# Variants of a nanobody against a Mesorhizobium DUF982 protein

The target was a DUF982 domain-containing protein from an unclassified Mesorhizobium.

Target sequence: MALRWFNPPVPIKTERPGIIRNVNNAETAGEELMKWTKRGPWWDLAVRVCMAVIFDEMEPEEARKAFLAAAKEEGTLVPQ

Starting nanobody, numbered sequentially along the chain: QVQLVESGGGMVQPGGSLRLSCAASGFTFSVTLDAWVRRAPGKGPEWVSTIFTFPGETYYADSVKGRFTISRDNAKNTLYLQMNSLKPEDTALYYCARVRLGLNDSSEGDHTYWGQGTQVTVSS

Folding the sequences together gives this model.
Amino acid sequence: MALRWFNPPVPIKTERPGIIRNVNNAETAGEELMKWTKRGPWWDLAVRVCMAVIFDEMEPEEARKAFLAAAKEEGTLVPQ
Amino acid sequence: QVQLVESGGGMVQPGGSLRLSCAASGFTFSVTLDAWVRRAPGKGPEWVSTIFTFPGETYYADSVKGRFTISRDNAKNTLYLQMNSLKPEDTALYYCARVRLGLNDSSEGDHTYWGQGTQVTVSS
Repeated sequence: MALRWFNPPVPIKTERPGIIRNVNNAETAGEELMKWTKRGPWWDLAVRVCMAVIFDEMEPEEARKAFLAAAKEEGTLVPQ
Repeated sequence: QVQLVESGGGMVQPGGSLRLSCAASGFTFSVTLDAWVRRAPGKGPEWVSTIFTFPGETYYADSVKGRFTISRDNAKNTLYLQMNSLKPEDTALYYCARVRLGLNDSSEGDHTYWGQGTQVTVSS
């Protein structure tokens, strides 16, 4: 079964300055969430929503919105 | 050939316990999340619990939190679900799933693998 994408992707910073990762699916979003340190309410929600999307309980757009909010919380969301 | 095989299901009274196992074989990739997903009669899939291969972090659906524990034995390549304080609403076909991570721009082919399921029935 192919990945279920969300659009537009969520651009996040990486550990390498100037390198941007464009996250476009819940599986990759879940993997990125595990690297983050500010594990507040938006982070917690994003993990749960990503699981729901991966296992066909929710539409990919829900993971995009939740991941975007968690990226803002972590301070890793790329402006623009 | 990759394979996931569940076992440990059965009939149990409310308040009882069961431990499900999922034996994995044939996988060549190591960065995964492993999960339990259940399907009750007449309903769609319901995510139950997830464990990430490394560092072994776990997550649970609210409906099972505090009652179920997911774990892995890496040496045996086996996923477990310990289910305590079982309720009639836990009755379902329980599947293990393995999701390949790190598939960004190489997303061709399957990324989620499923077992055949094991039945859990909670009734008096």

All structures and binding outcomes below were computed predictions, not measurements.

1. The first mutant was L101→R + G102→D, in the binder's CDR3. L101 had rested against target E27 and E31, and the G102 backbone had hydrogen-bonded to E31. In the starting design, the pair seemed highly unfavorable to predicted binding, and the start remained the current lead. No reliable binding geometry emerged. An aspartate beside target E31 may have been repelled, although the arginine could also have contributed.

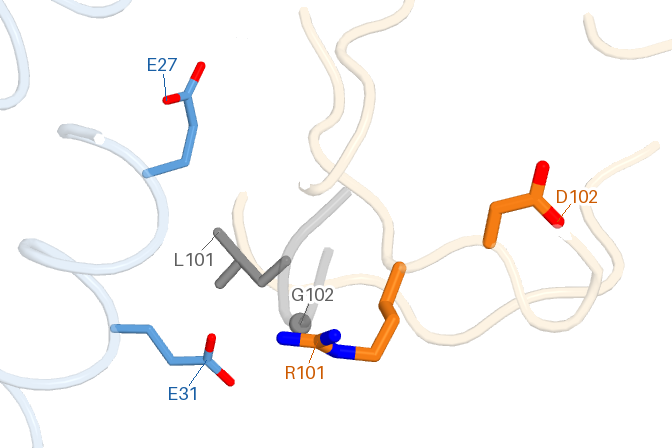
L101→R + G102→D overlaid on the starting pose near target E27 and E31, with old side chains gray, new ones orange and target residues blue. Dashes in these pictures mark polar contacts in a single prediction; some don't hold up in repeat predictions, and the text doesn't count them.

2. T50→W + H111→V altered a CDR2 threonine that touched target M51 and a CDR3 histidine that touched target L3. For predicted binding, the combination was very harmful and was dropped. The nanobody could not be placed with confidence. Tryptophan was plausibly too large for the space against the target helix, but its effect was not isolated.

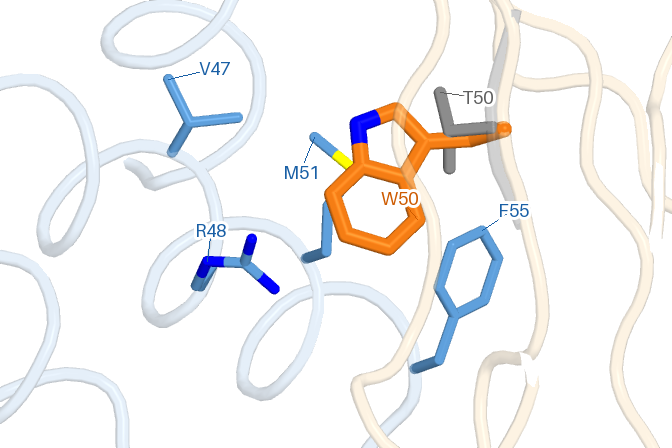
T50→W overlaid on the earlier pose, with target V47, R48, M51 and F55.

3. F52→Y + D110→E made two conservative changes. Binder F52 had lain against target G30, M34 and M51, while D110 had hydrogen-bonded to the backbone of target M1. Modelled binding deteriorated sharply, and the current lead stayed. No dependable complex was obtained. One possible cause was the cost of burying a tyrosine hydroxyl on a nonpolar patch.

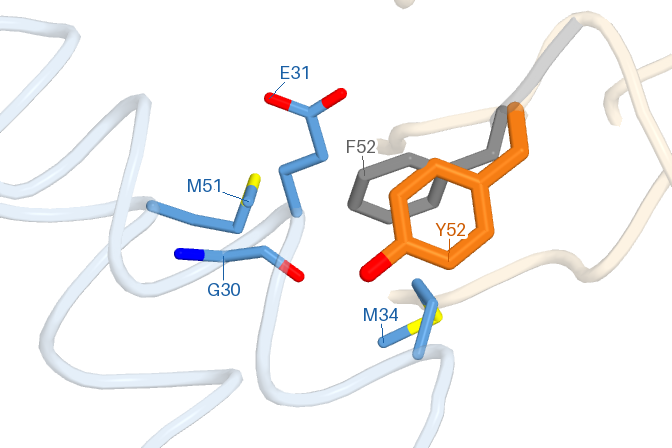
F52→Y overlaid on the earlier pose, with target G30, E31, M34 and M51.

4. Y59→G + L101→V removed a CDR2 ring that covered target M34, W43 and V47, and shortened the leucine beside target E27 and E31. With these changes, the binder's predicted hold loosened greatly, and neither was kept. Its position became uncertain, perhaps because glycine left nothing to cover that hydrophobic surface.

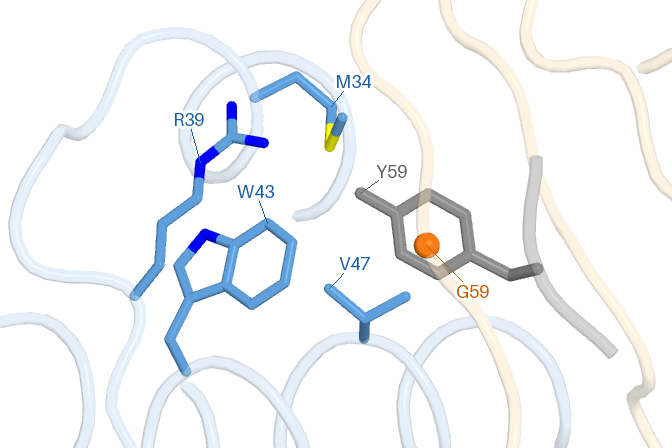
Y59→G beside target M34, R39, W43 and V47.

5. E57→H + L103→V replaced the binder's salt-bridge partner for target R39, along with a leucine that only grazed target L3. In the current lead, the pair appeared strongly unfavorable to computed binding and was set aside. No convincing arrangement was found. Loss of the negative charge was the likelier cause, since binder L103 had made so little contact.

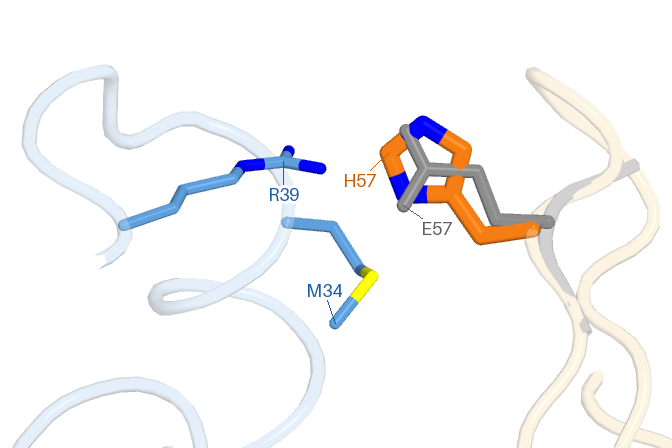
E57→H overlaid on the earlier pose, with target M34 and R39.

6. L33→Y + F52→N changed two hydrophobic binder residues. L33, in CDR1, had touched target M51 and F55, and F52 had touched target G30, M34 and M51. The predicted effect was severely harmful, so the current lead stood. The interface could not be modelled reliably. Crowding at position 33 or lost nonpolar contact at 52 could each have been responsible.

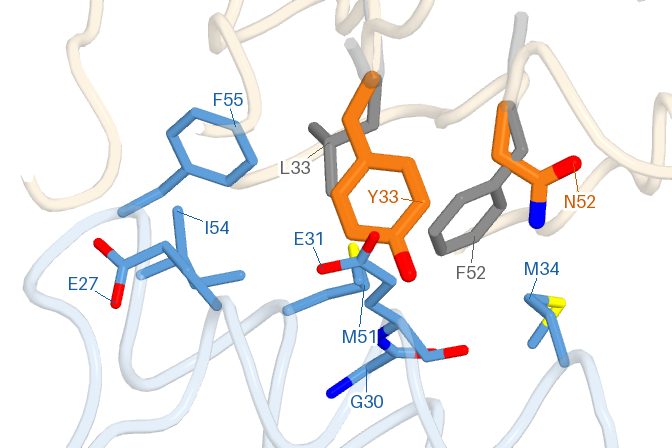
L33→Y + F52→N overlaid on the earlier pose, with target residues including G30, M34, M51 and F55.

7. V99→G removed a single CDR3 side chain that lay against target E27 and F55. For this mutant, expected binding deteriorated greatly, and valine was retained. The nanobody had no well-defined placement. Valine probably helped enclose target F55, and the more flexible glycine may also have unsettled the loop.

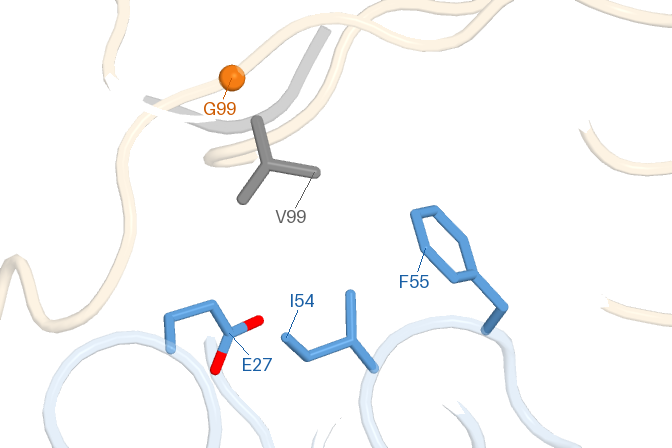
V99→G overlaid on the earlier pose, with target E27, I54 and F55.

8. N104→D put a charge on a CDR3 residue that had only brushed target N22, N24, N25 and T28. The predicted hold was essentially unchanged, and the change was not carried forward. The aspartate made no lasting contact. Elsewhere, binder S106 met target W5, and binder F52 left target M51. The side chain at 104 apparently contributed little.

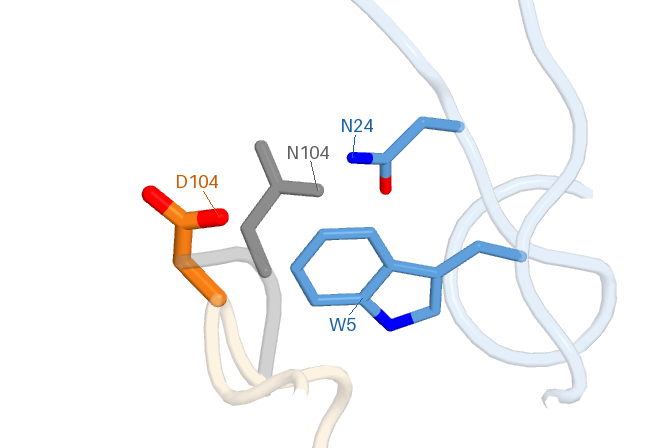
N104→D near target W5 and N24, with the old binder overlaid on the new pose.

9. V31→K replaced a CDR1 valine that scarcely reached target E31. The change seemed favorable to predicted binding, and this mutant became the current lead. The lysine formed a salt bridge with target E31, although binder F52 and V99 lost contact with target M51 and E27, respectively. A long, positive side chain probably suited this acidic part of the helix better than a short, neutral one.

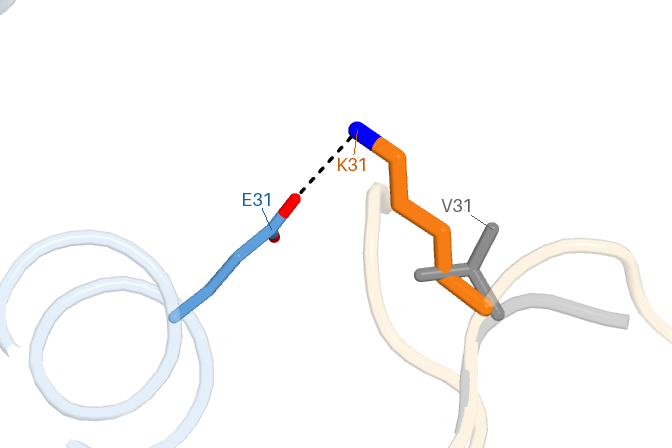
V31→K beside target E31.

10. Y59→G + D105→S altered binder residues that now rested on target W43 and V47 (Y59) and on target W5 (D105). For modelled binding, the pair was very harmful and was discarded. No trustworthy complex resulted. Both mutants containing Y59→G had fared badly, which implicated the missing ring, although neither tested it alone.

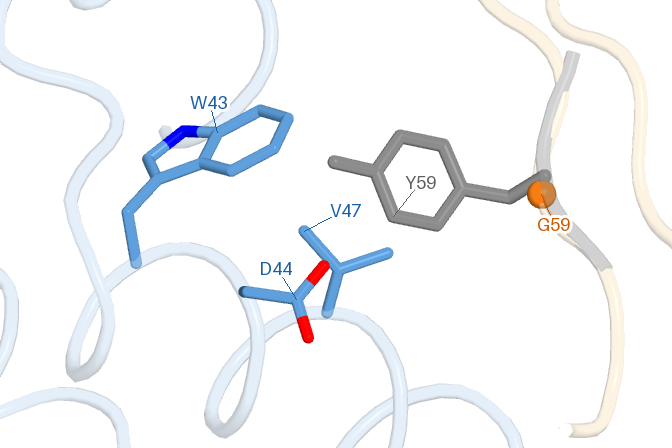
Y59→G overlaid on the earlier pose, with target W43, D44 and V47.

11. E57→D + D110→E shortened one binder acid and lengthened another. E57 had touched target M34 and paired with R39, while D110 had hydrogen-bonded to the target M1 backbone. Predicted binding persisted about unchanged, and the current lead was kept. Binder D57 preserved the salt bridge, whereas E110 only skimmed M1. Charge seemed to matter more than length at 57, and the tolerance of E110 pointed to F52→Y as the problem in mutant 3.

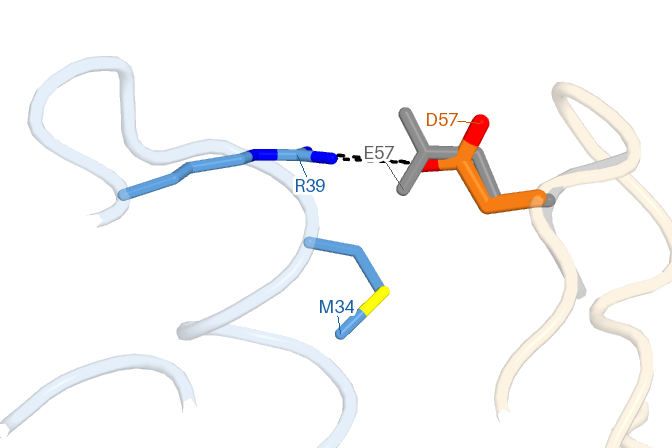
E57→D beside target M34 and R39.

12. F52→L + E57→F changed two CDR2 residues. F52 had contacted target G30 and M34, and E57 had contacted target M34 and R39. The computed hold loosened drastically, and the pair was rejected. No clear binding mode remained. Phenylalanine could not supply the salt bridge, and leucine may have covered the helix less well than a flat ring.

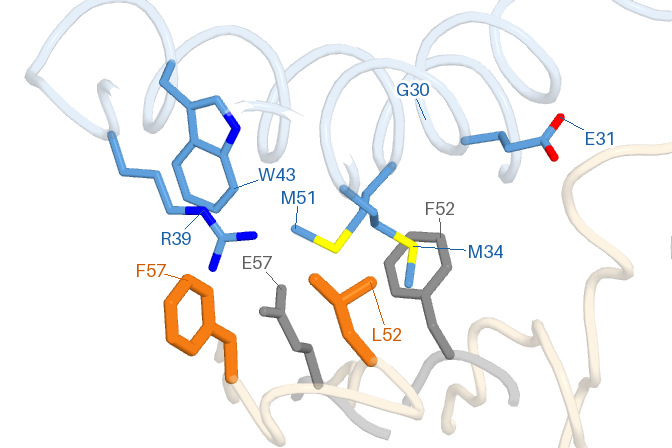
F52→L + E57→F among target G30, E31, M34, R39, W43 and M51.

13. N104→G + H111→N made two CDR3 residues smaller. N104 had lightly touched target L3 and W5. H111 had lain against target A2, L3 and E27, with hydrogen bonds to E27 and the M1 backbone. The pair appeared favorable to predicted binding and joined K31 in the current lead. G104 grazed target L3, N25 and T28, while N111 kept the L3 contact and E27 bond and bonded to M1 backbone to backbone. Binder W47 and F52 gained contact with target R48 and M51, respectively, but the K31 salt bridge and the L101 contact with target E27 lapsed. The loop may have settled differently, though neither change could be credited alone.

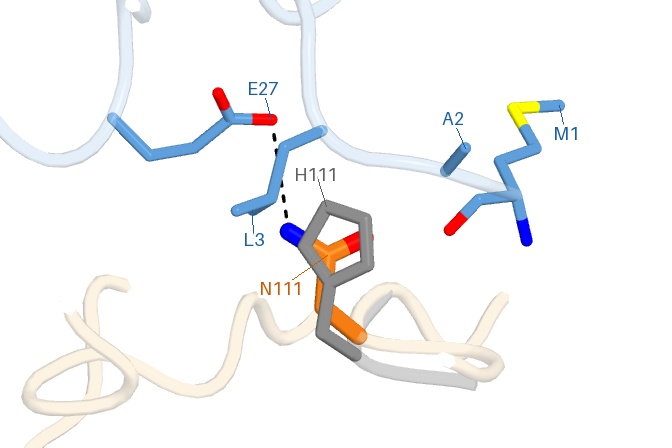
H111→N beside target M1, A2, L3 and E27.

14. L33→H + D105→A replaced the leucine against target M51 and F55 and an aspartate at the fringe of target W5, N22 and N24. For expected binding, this was highly damaging, and the current lead stayed. The binder's placement was unresolved. Together with mutant 6, the result suggested that position 33 suited an aliphatic side chain better than a ring bearing polar atoms.

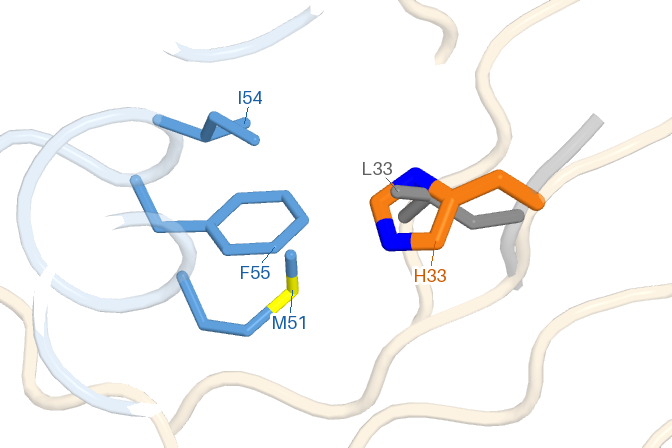
L33→H overlaid on the earlier pose, with target M51, I54 and F55.

15. E57→Y exchanged only the binder glutamate that paired with target R39. Predicted binding deteriorated steeply, and glutamate was retained. The tyrosine lay against target M34 and R39 and hydrogen-bonded to the latter, while binder L33 and F52 lost contact with target F55 and M51, respectively. A neutral hydrogen bond apparently could not replace the salt bridge, in keeping with the histidine, phenylalanine and aspartate mutants.

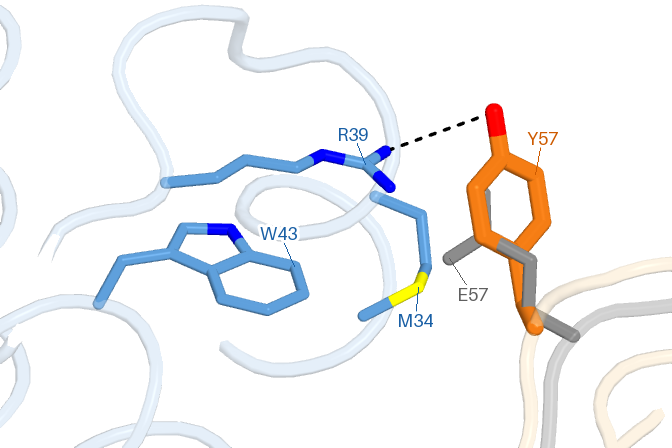
E57→Y beside target M34, R39 and W43.

16. P55→N + D110→Y replaced a CDR2 proline with no stable target contact and the aspartate bonded to the target M1 backbone. With both changes, the predicted hold tightened, and the mutant became the current lead. N55 only brushed target M34, whereas Y110 lay against target E27 and hydrogen-bonded to T28. The K31 salt bridge returned and binder F54 met target M34, while binder F52 left target M51 and N111 left target L3 and E27. Trading an acid for tyrosine beside an acidic helix plausibly helped, but removing the proline may also have let CDR2 adjust.

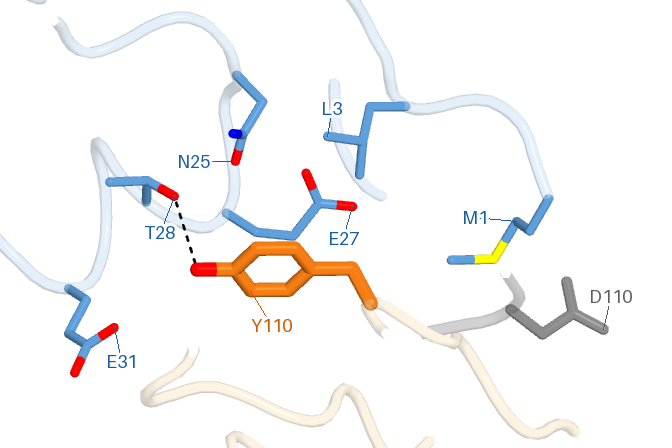
D110→Y near target M1, L3, N25, E27, T28 and E31, with the old binder overlaid on the new pose.

Mutant 16 ranked highest overall, with far better predicted binding than the start and a confidently modelled interface. It carried V31→K + P55→N + N104→G + D110→Y + H111→N.

Final sequence: QVQLVESGGGMVQPGGSLRLSCAASGFTFSKTLDAWVRRAPGKGPEWVSTIFTFNGETYYADSVKGRFTISRDNAKNTLYLQMNSLKPEDTALYYCARVRLGLGDSSEGYNTYWGQGTQVTVSS

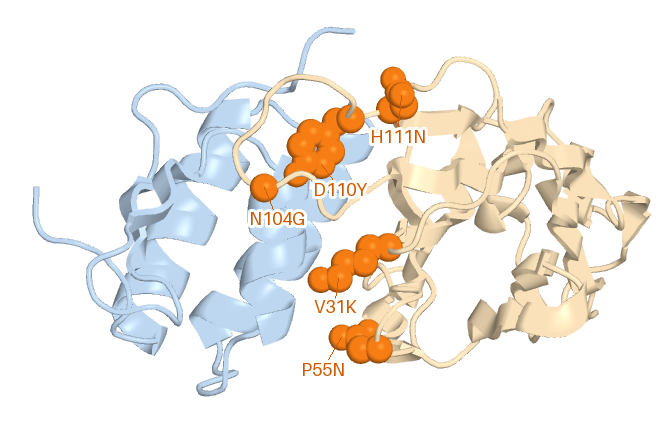
The final complex, with the target pale blue, the binder pale orange and side chains differing from the start as orange spheres.

The predictions favored a binder that covered the hydrophobic face of the target's helices. Target F55 was enclosed by binder L33, A35, A97 and V99, together with framework V37, W47 and W114, while L33, W47 and T50 met target M51. Binder F52, F54 and Y59 covered target M34, with Y59 extending to W43 and V47. The preferred side chains were aliphatic at 33 and 99, small at 50, phenylalanine at 52 and aromatic at 59, although only 99 was tested alone.

Around this core, the predictions favored an acid at binder position 57 for target R39 and lysine at 31 for target E31. In the best design, binder G102 and G104 made backbone hydrogen bonds to target E31 and T28, D105 paired with target R21, and Y110 engaged target E27 and T28. The changes to avoid were those that stripped, enlarged or added polarity to the core side chains, removed the charge at 57, or put charged residues at 101 and 102 together.